# Reading a nanobody interface on a stress-response A/B barrel protein

The target is a stress-response A/B barrel domain-containing protein from Verrucomicrobiota, and the binder is a nanobody, a single antibody domain that usually grips with its three CDR loops. Every structure and every binding outcome here is a computer prediction; nothing has been measured. Numbering runs straight along each chain shown, not by an antibody scheme.

Target sequence: MIHNVYFWLKKEVTAEQRATFESELKLLPKISYLASGAVGKPAATEARPVTDHSFDYSLSLTFKTMAEHVFYQGDCPDHKRFVDKCKPLFEKVIVYDTEELA

Starting design: QVQLVESGGGLVQAGGSLRLSCAASGFTYPVWRMEWYRQAPGKEREGVAEILGDGHGTRYADSVKGRFTISRDNAKNTVYLQMNSLKPEDTAVYYCNVEVKESPSTLLFYWGQGTQVTVSA

Backbone model:
């Protein structure tokens, strides 16, 4: 399953806090039990009505099983570290969890 | 207009107790989660306790488990933190955080200004 997250940071976030956010976000794809992972920011694609460039950062994590996703959300120390350090910077978060079509 | 008002902080001796309150108002969407975070001088802000909107899901940091209790009053939209057996290590500014479910996939995050807790030896 693929866990897709989009972050909007608070307006008052400083350059130092933004650098901390990026540093912590980059650690999440390195979690050993993931099938894959990536982090990013809005790509310079054409502005279209269906293209939302308004987010600040994105996260895409692919889990091998639903159990790994449950562990990530509930008990994973790497996830807890990210949340503890970065949640104070969140304005808005959107999550799209997807399962591969058979 | 969303408002979060923390109260109940103060100075207390080690072994003592305090009860923090956070009154939340002005939300147009359901509250999903209410939390307490703390930040000690020179340290990063850390999660202390959380409670889900239905009141049944609670979680605690290992450092406070068994000493602190989070609860909420849904009629007053207020979250409480009962802090017992306080230690000097608990000295920090305590922040209320509220997560509001704008849609099935979207959370909005609100923070209070914080209340100081000081635990003397």
């Amino acid at each position: 399953m693929i866990h897709n997250v989009y972050f909007w940071l608070k307006k008052e976030v400083t350059a130092e806090q933004r650098a901390t956010f990026e540093s912590e976000l980059k650690l999440l794809p390195k979690i050993s039990y993931l099938a894959s992972g990536a982090v990013g920011k809005p790509a310079a694609t054409e502005a279209r009505p269906v293209t939302d460039h308004s987010f600040d950062y994105s996260l895409s994590l692919t889990f091998k099983t639903m159990a790994e996703h449950v562990f990530y959300q509930g008990d994973c120390p790497d996830h807890k570290r990210f949340v503890d350090k970065c949640k104070p910077l969140f304005e808005k978060v959107i999550v799209y969890d997807t399962e591969e079509l058979a | 207009q969303v408002q979060l008002v923390e109260s109940g902080g103060g100075l207390v001796q080690a072994g003592g107790s305090l009860r923090l309150s956070c009154a939340a108002s002005g939300f147009t969407y359901p509250v999903w989660r209410m939390e307490w975070y703390r930040q000690a001088p020179g340290k990063e802000r850390e999660g202390v306790a959380e409670i889900l909107g239905d009141g049944h899901g609670t979680r605690y940091a290992d450092s406070v488990k068994g000493r602190f209790t989070i609860s909420r009053d849904n009629a007053k939209n207020t979250v409480y933190l009962q802090m017992n057996s306080l230690k000097p290590e608990d000295t920090a500014v305590y922040y209320c955080n509220v997560e509001v479910k704008e849609s099935p996939s979207t959370l909005l995050f609100y923070w209070g200004q914080g209340t100081q807790v000081t635990v003397s030896a």

The starting design lays its CDR3 loop along a target strand. The backbones of the binder's Ser105, Leu107 and Phe109 hydrogen-bond with those of the target's Val95, Val93 and Glu91. Phe109 also packs on the target's Lys87, Phe90, Lys92 and Val93. Nearby, the binder's Glu35 and Glu99 form salt bridges with Lys87, although Arg33 brings a like charge close to that same lysine. From the framework, Gly47 offers a backbone hydrogen bond to Asp84, while Glu44, Arg45 and Trp111 pack around Lys85, Lys87 and Pro88.

This design is the first baseline. Try guessing each answer before reading on.

## 1. Positions 105, 106 and 109

Does a variant with isoleucine in place of Ser105, glutamine in place of Thr106 and glutamine in place of Phe109 bind the target more tightly than the baseline does?

No, far less tightly, according to the prediction, so the baseline stays. All three residues are in CDR3. Before the change, Thr106 packs on the target's Lys92 and Ile94, beside the strand pairing of Ser105 and the broad packing of Phe109. Afterwards the model settles on no trustworthy placement. Swapping a large greasy ring for a polar chain at 109 is a likely contributor, but the mutations came together.

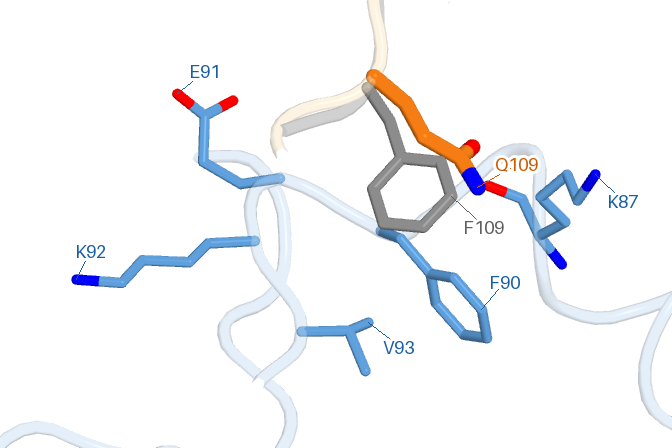
Glutamine (orange) in place of Phe109 (gray), laid onto the earlier design's pose, with the target's Lys87, Phe90, Glu91, Lys92 and Val93 in blue. Here and below, any dashes link polar atoms that lie close in one sampled model; the description keeps to bonds found in a majority of the models.

## 2. Positions 50, 54 and 100

Assume glutamine in place of Glu50, asparagine in place of Asp54 and leucine in place of Val100 were introduced. Is binding to the target predicted to drop?

No, it is predicted to rise, and this variant becomes the baseline. None of the three residues, two in CDR2 and one in CDR3, has a steady target contact before or after. The gains appear elsewhere: the binder's Arg59 forms a salt bridge with the target's Asp75, and Asn97 hydrogen-bonds to Lys87. How the mutations bring this about is not clear from the contacts.

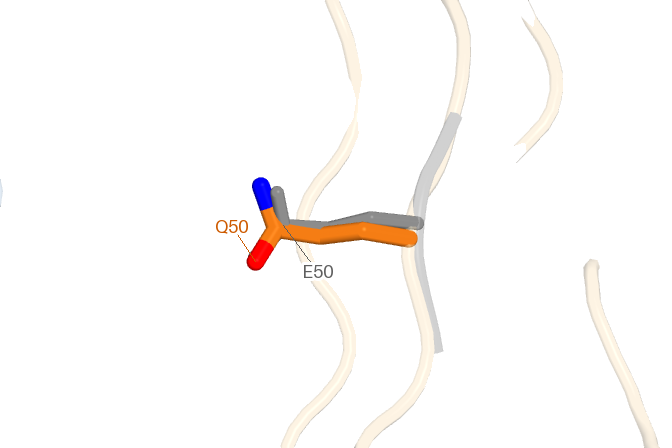
Glutamine in place of Glu50, with no target residue close enough to be drawn.

## 3. Positions 105 and 108

Would phenylalanine in place of Ser105 and asparagine in place of Leu108 likely compromise the hold of the binder on the target?

Yes, severely, by prediction; the baseline is kept. In CDR3, Ser105 pairs backbone to backbone with the target's Val95, and Leu108 packs on Lys92. The variant gives no reliable pose. One plausible reason is size: phenylalanine is much bulkier than the serine it replaces. The shorter, polar asparagine may matter too, and the pair cannot be separated.

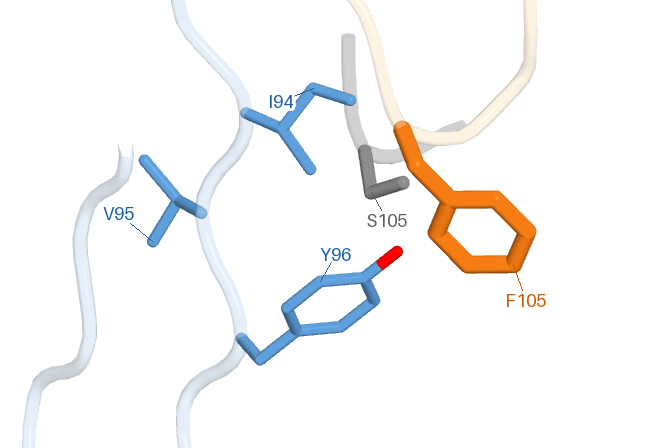
Phenylalanine in place of Ser105, with the target's Ile94, Val95 and Tyr96.

## 4. Positions 47, 105 and 107

What would you expect if isoleucine in place of Gly47, arginine in place of Ser105 and isoleucine in place of Leu107 were applied to the binder and then tested against the target?

Expect much weaker binding, on the model's evidence, and no change of baseline. Framework residue Gly47 gives its backbone hydrogen bond to the target's Asp84, while Ser105 and Leu107 pair with Val95 and Val93. No dependable pose survives to show which contact fails. Glycine has no side chain, so any replacement adds bulk, and arginine adds still more at 105.

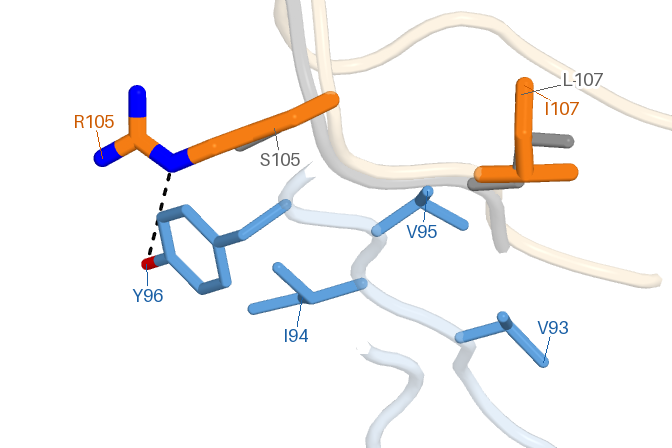
Arginine in place of Ser105 and isoleucine in place of Leu107, with the target's Val93, Ile94, Val95 and Tyr96.

## 5. Positions 102 and 107

What is the net effect on binding when the baseline is altered to carry proline in place of Glu102 and tyrosine in place of Leu107?

A net gain in predicted binding, so this variant is the new baseline. In CDR3, Glu102 makes only slight contact with the target's Lys92, and proline makes none that lasts. Tyr107 keeps the backbone pairing with Val93 and adds packing on Val95. The larger aromatic side chain probably offers more surface to that valine, though the proline could also contribute.

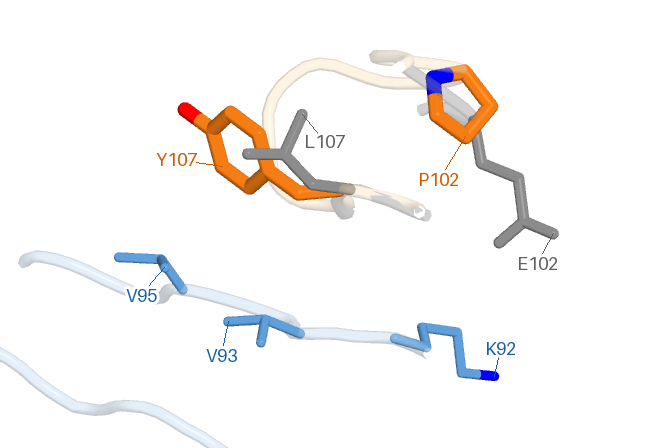
Tyrosine in place of Leu107 and proline in place of Glu102, with the target's Lys92, Val93 and Val95.

## 6. Positions 47, 106 and 107

Is the variant with asparagine in place of Gly47, alanine in place of Thr106 and isoleucine in place of Tyr107 worth synthesizing if the goal is tighter binding?

No, it is predicted to bind worse, and the baseline holds. Position 47 now only grazes the target's Asp84. Ala106 still packs on Ile94 but no longer on Lys92, as expected of a smaller side chain. Ile107 keeps the pairing with Val93 and loses the packing on Val95. Arg59 also lets go of Gly74 and Asp75. With so many losses at once, no single mutation can be blamed.

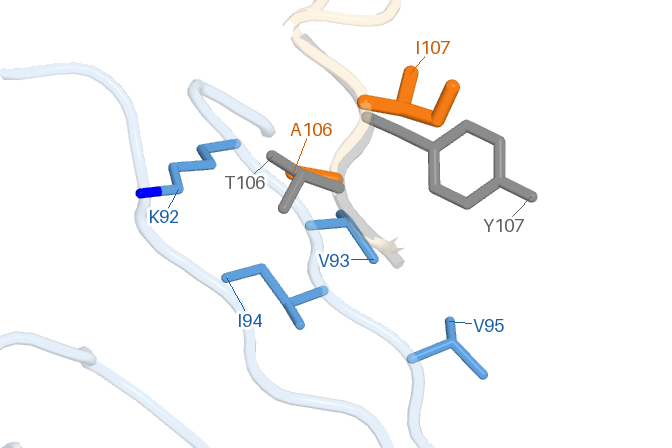
Isoleucine in place of Tyr107 and alanine in place of Thr106, with the target's Lys92, Val93, Ile94 and Val95.

## 7. Positions 47, 108 and 109

Does a variant with histidine in place of Gly47, tyrosine in place of Leu108 and arginine in place of Phe109 bind the target more tightly than the baseline does?

No, far less tightly in the prediction; the baseline is unchanged. In the baseline, Phe109 packs on the target's Lys87, Phe90, Lys92 and Val93, and its backbone bonds to Lys10 and Glu91. The variant's placement cannot be trusted. Arginine would bring positive charge towards two lysines, a probable source of repulsion, although histidine at 47 may also do harm.

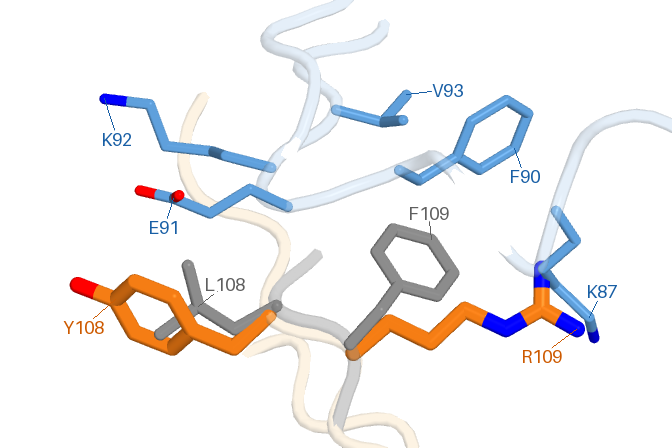
Arginine in place of Phe109 and tyrosine in place of Leu108, laid onto the earlier design's pose, with the target's Lys87, Phe90, Glu91, Lys92 and Val93.

## 8. Positions 47, 108 and 109 again

Assume histidine in place of Gly47, tyrosine in place of Leu108 and methionine in place of Phe109 were introduced. Is binding to the target predicted to drop?

Yes, it is predicted to drop a long way, so the baseline remains. Only position 109 differs from the previous trial, and it now carries an uncharged, greasy side chain. The pose is still unreliable, which suggests that positive charge at 109 was not the whole problem. Methionine lacks the phenylalanine ring, but histidine at 47 and tyrosine at 108 are shared suspects.

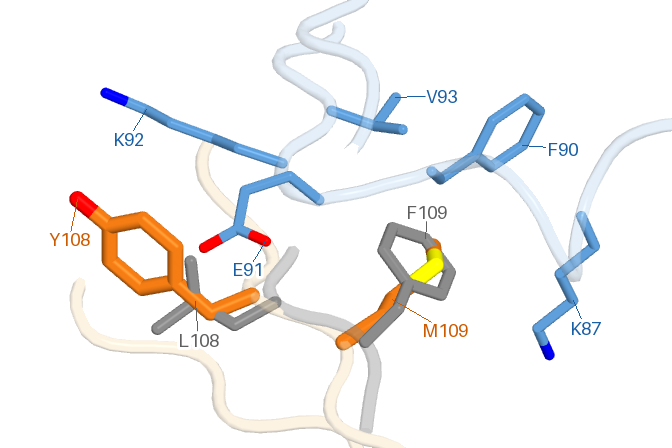
Methionine in place of Phe109 and tyrosine in place of Leu108, with the target's Lys87, Phe90, Glu91, Lys92 and Val93.

## 9. Positions 52, 54 and 107

Would asparagine in place of Leu52, aspartate in place of Asn54 and leucine in place of Tyr107 likely compromise the hold of the binder on the target?

Yes, the predicted hold weakens, and the baseline stands. The two CDR2 residues have no steady target contact in either version. Leu107 keeps its backbone pairing with the target's Val93 but gives up the packing on Val95, probably because it presents less surface than tyrosine. That is the only visible loss, yet a part played by CDR2 cannot be excluded.

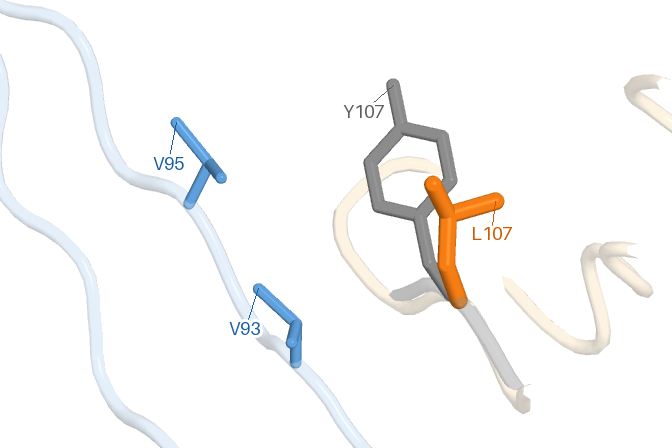
Leucine in place of Tyr107, with the target's Val93 and Val95.

## 10. Positions 105, 107 and 109

What would you expect if asparagine in place of Ser105, leucine in place of Tyr107 and methionine in place of Phe109 were applied to the binder and then tested against the target?

Expect far weaker binding, as modelled, with the baseline retained. Asn105 keeps the backbone pairing with the target's Val95 and even adds a side-chain hydrogen bond to that residue's backbone, but Ser105's packing on Tyr96 is gone. Leu107 loses Val95, and Met109 loses its packing on Lys92 and its backbone bond to Lys10. One extra hydrogen bond apparently does not repay the lost packing.

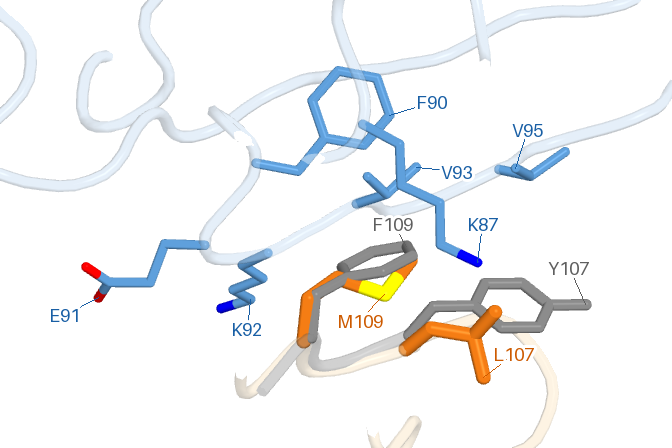
Methionine in place of Phe109 and leucine in place of Tyr107, with the target's Lys87, Phe90, Glu91, Lys92, Val93 and Val95.

## 11. Positions 108 and 109

What is the net effect on binding when the baseline is altered to carry asparagine in place of Leu108 and tyrosine in place of Phe109?

A large net loss in predicted binding; the baseline does not move. Tyrosine keeps an aromatic ring at 109 and adds only a polar hydroxyl, yet no firm pose emerges. Perhaps that polarity is unwelcome beside the target's Phe90 and Val93. Asparagine at 108, in place of a leucine that packs on Lys92, is an equally open explanation.

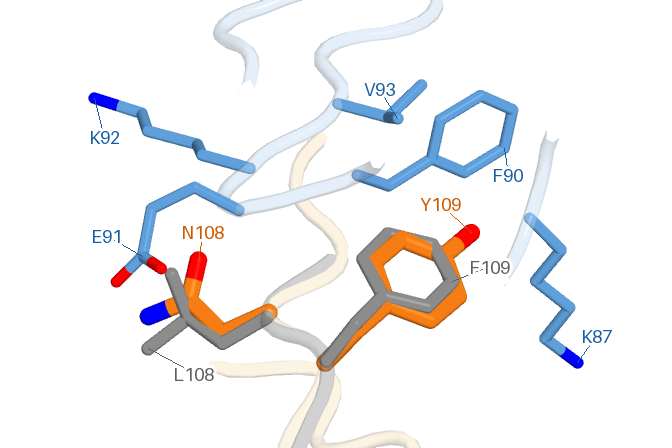
Tyrosine in place of Phe109 and asparagine in place of Leu108, with the target's Lys87, Phe90, Glu91, Lys92 and Val93.

## 12. Positions 105, 107 and 108

Is the variant with arginine in place of Ser105, methionine in place of Tyr107 and tryptophan in place of Leu108 worth synthesizing if the goal is tighter binding?

No, it probably binds far worse, if the model is a guide, and the baseline carries on. These neighbors meet the target's Val95 and Tyr96, Val93 and Val95, and Lys92 respectively. With no credible pose, their new contacts are unknown. All three side chains change at once, with a much larger one at 105, so the cause stays shared.

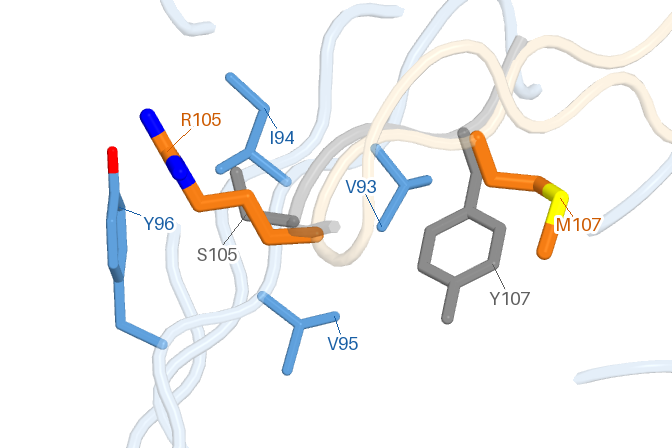
Arginine in place of Ser105 and methionine in place of Tyr107, with the target's Val93, Ile94, Val95 and Tyr96.

## 13. Positions 47, 105 and 107

Does a variant with alanine in place of Gly47, arginine in place of Ser105 and glutamate in place of Tyr107 bind the target more tightly than the baseline does?

No, far less tightly, the prediction says, and the baseline stays put. Tyr107 packs on the target's greasy Val95, a poor match for glutamate's charge. That may explain part of the loss, but arginine at 105 and the added side chain at 47 arrive with it, and the model offers no clear pose.

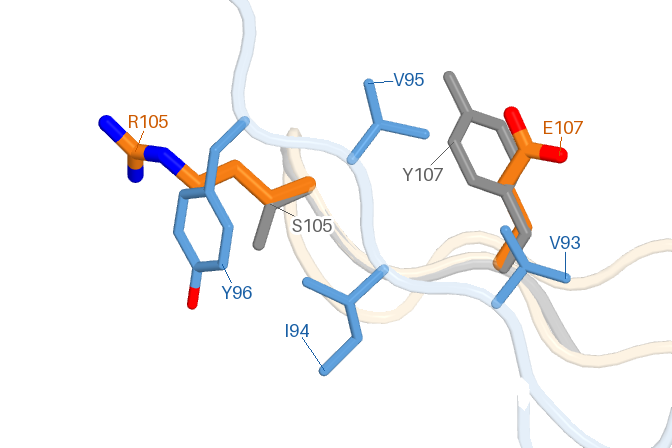
Arginine in place of Ser105 and glutamate in place of Tyr107, with the target's Val93, Ile94, Val95 and Tyr96.

## 14. Positions 97, 99 and 105

Assume leucine in place of Asn97, lysine in place of Glu99 and lysine in place of Ser105 were introduced. Is binding to the target predicted to drop?

Yes, and steeply, so the baseline is not replaced. Glu99 forms a salt bridge with the target's Lys87. Lysine there swaps attraction for likely repulsion. Asn97 touches Lys87 only lightly, while Ser105 pairs with Val95 and packs on Tyr96. The pose is too uncertain to divide the blame.

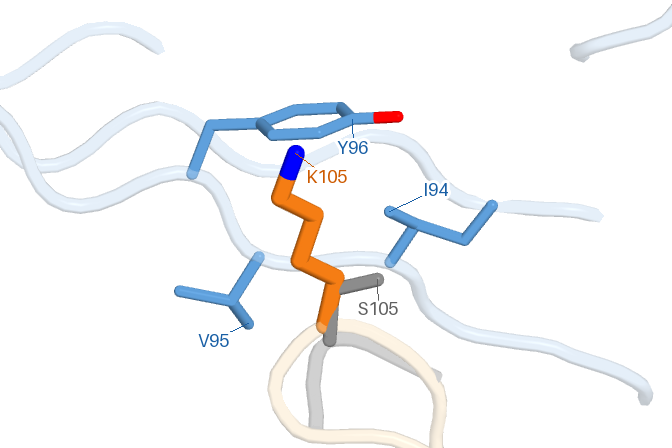
Lysine in place of Ser105, with the target's Ile94, Val95 and Tyr96.

## 15. Positions 99 and 107

Would aspartate in place of Glu99 and phenylalanine in place of Tyr107 likely compromise the hold of the binder on the target?

Unlikely; the predicted hold stays about the same, and the baseline is kept. Asp99 retains the salt bridge with the target's Lys87. Phe107 retains both the pairing with Val93 and the packing on Val95. The inference is that negative charge matters at 99 and an aromatic ring at 107, with the tyrosine hydroxyl adding little.

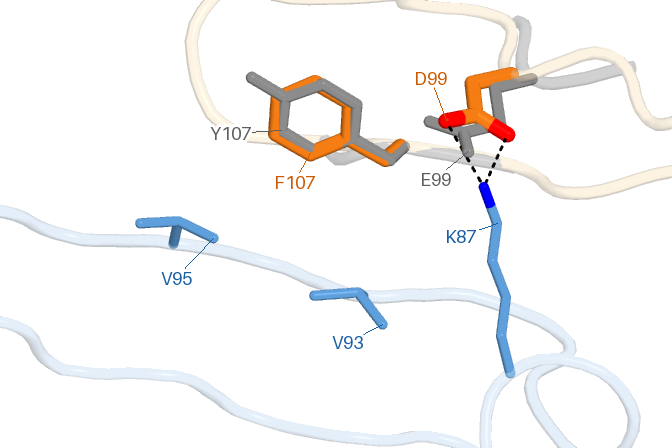
Phenylalanine in place of Tyr107 and aspartate in place of Glu99, with the target's Lys87, Val93 and Val95.

## 16. Positions 29, 48 and 108

What would you expect if glutamate in place of Tyr29, isoleucine in place of Val48 and tyrosine in place of Leu108 were applied to the binder and then tested against the target?

Expect stronger binding, by prediction; this variant becomes the baseline. Position 29 in CDR1 and position 48 in the framework have no steady target contact before or after. Tyr108 packs on the target's Lys92, as Leu108 did. The visible gain is a second backbone hydrogen bond from Gly47, to Lys80. The contacts do not show which mutation earns it.

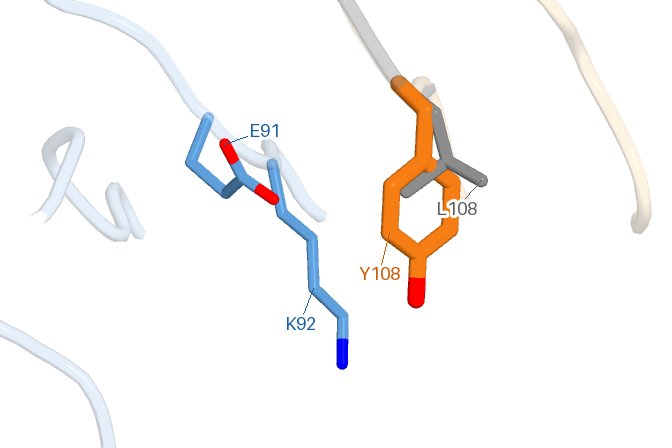
Tyrosine in place of Leu108, with the target's Glu91 and Lys92.

## 17. Positions 28, 107 and 108

What is the net effect on binding when the baseline is altered to carry asparagine in place of Thr28, isoleucine in place of Tyr107 and leucine in place of Tyr108?

A large net loss in predicted binding, leaving the baseline as it was. Position 28 has no steady target contact either way, and Leu108 still packs on the target's Lys92. Ile107 keeps the pairing with Val93 but not the packing on Val95, and Ser105 loses Tyr96. Losing the aromatic ring at 107 is a likely factor, though not an isolated one.

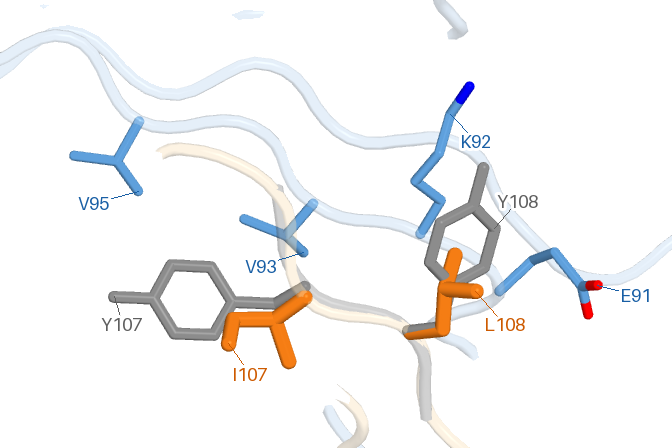
Isoleucine in place of Tyr107 and leucine in place of Tyr108, with the target's Glu91, Lys92, Val93 and Val95.

## 18. Positions 50, 107 and 108

Is the variant with arginine in place of Gln50, leucine in place of Tyr107 and leucine in place of Tyr108 worth synthesizing if the goal is tighter binding?

No, it is predicted to bind much worse, and the baseline stays. Asn97 gains a hydrogen bond to the target's Lys87, and Glu99 adds packing there. Against that, the packing of residue 107 on Val95 and of Ser105 on Tyr96 disappears. Arg50 makes no steady contact. The new contacts at Lys87 evidently do not make up for the losses along the strand.

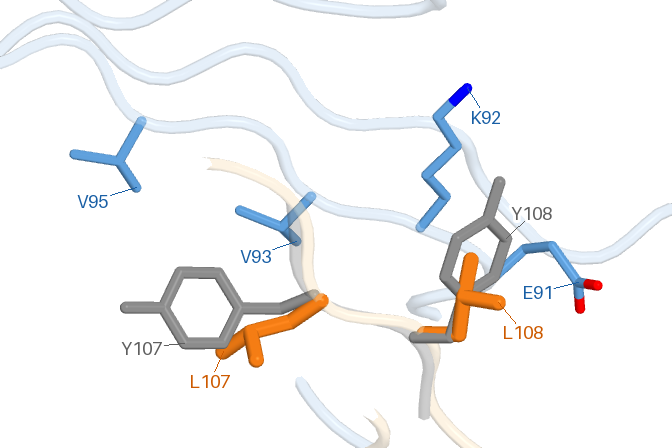
Leucine in place of Tyr107 and leucine in place of Tyr108, with the target's Glu91, Lys92, Val93 and Val95.

## The best design and what this target wants

The overall best is the variant from trial 16, predicted to bind far more tightly than the starting design.

Final design: QVQLVESGGGLVQAGGSLRLSCAASGFTEPVWRMEWYRQAPGKEREGIAQILGNGHGTRYADSVKGRFTISRDNAKNTVYLQMNSLKPEDTAVYYCNVELKPSPSTYYFYWGQGTQVTVSA

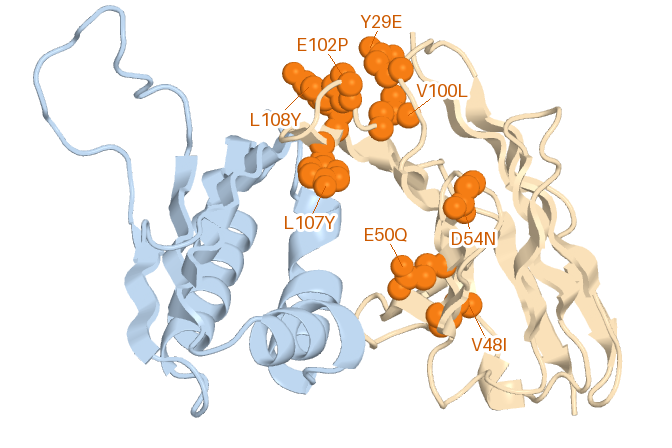
The whole final complex, target pale blue and binder pale orange, with the side chains that differ from the start as orange spheres.

The predictions favor a CDR3 that pairs with the target's strand from Glu91 to Val95. Position 107 does best with an aromatic side chain, tyrosine or phenylalanine, against Val95; variants with leucine, isoleucine, methionine or glutamate all fall short, always alongside other mutations. Phe109 is best left alone, since glutamine, arginine, methionine and tyrosine each appear only in much weaker variants. Ser105 looks best kept small, as every replacement tried is larger and lands in a losing set. Position 108 accepts leucine or tyrosine against Lys92, while sets with asparagine or tryptophan there fail.

Around Lys87, the predictions favor negative charge: Glu35 and either glutamate or aspartate at 99. Avoid adding positive charge there. Arg59 suits Asp75, and Glu44 suits Lys85. Gly47 is best left as glycine, because every set that gives it a side chain does worse. Most mutations were tried in groups, so these are leads to test one at a time, not settled rules.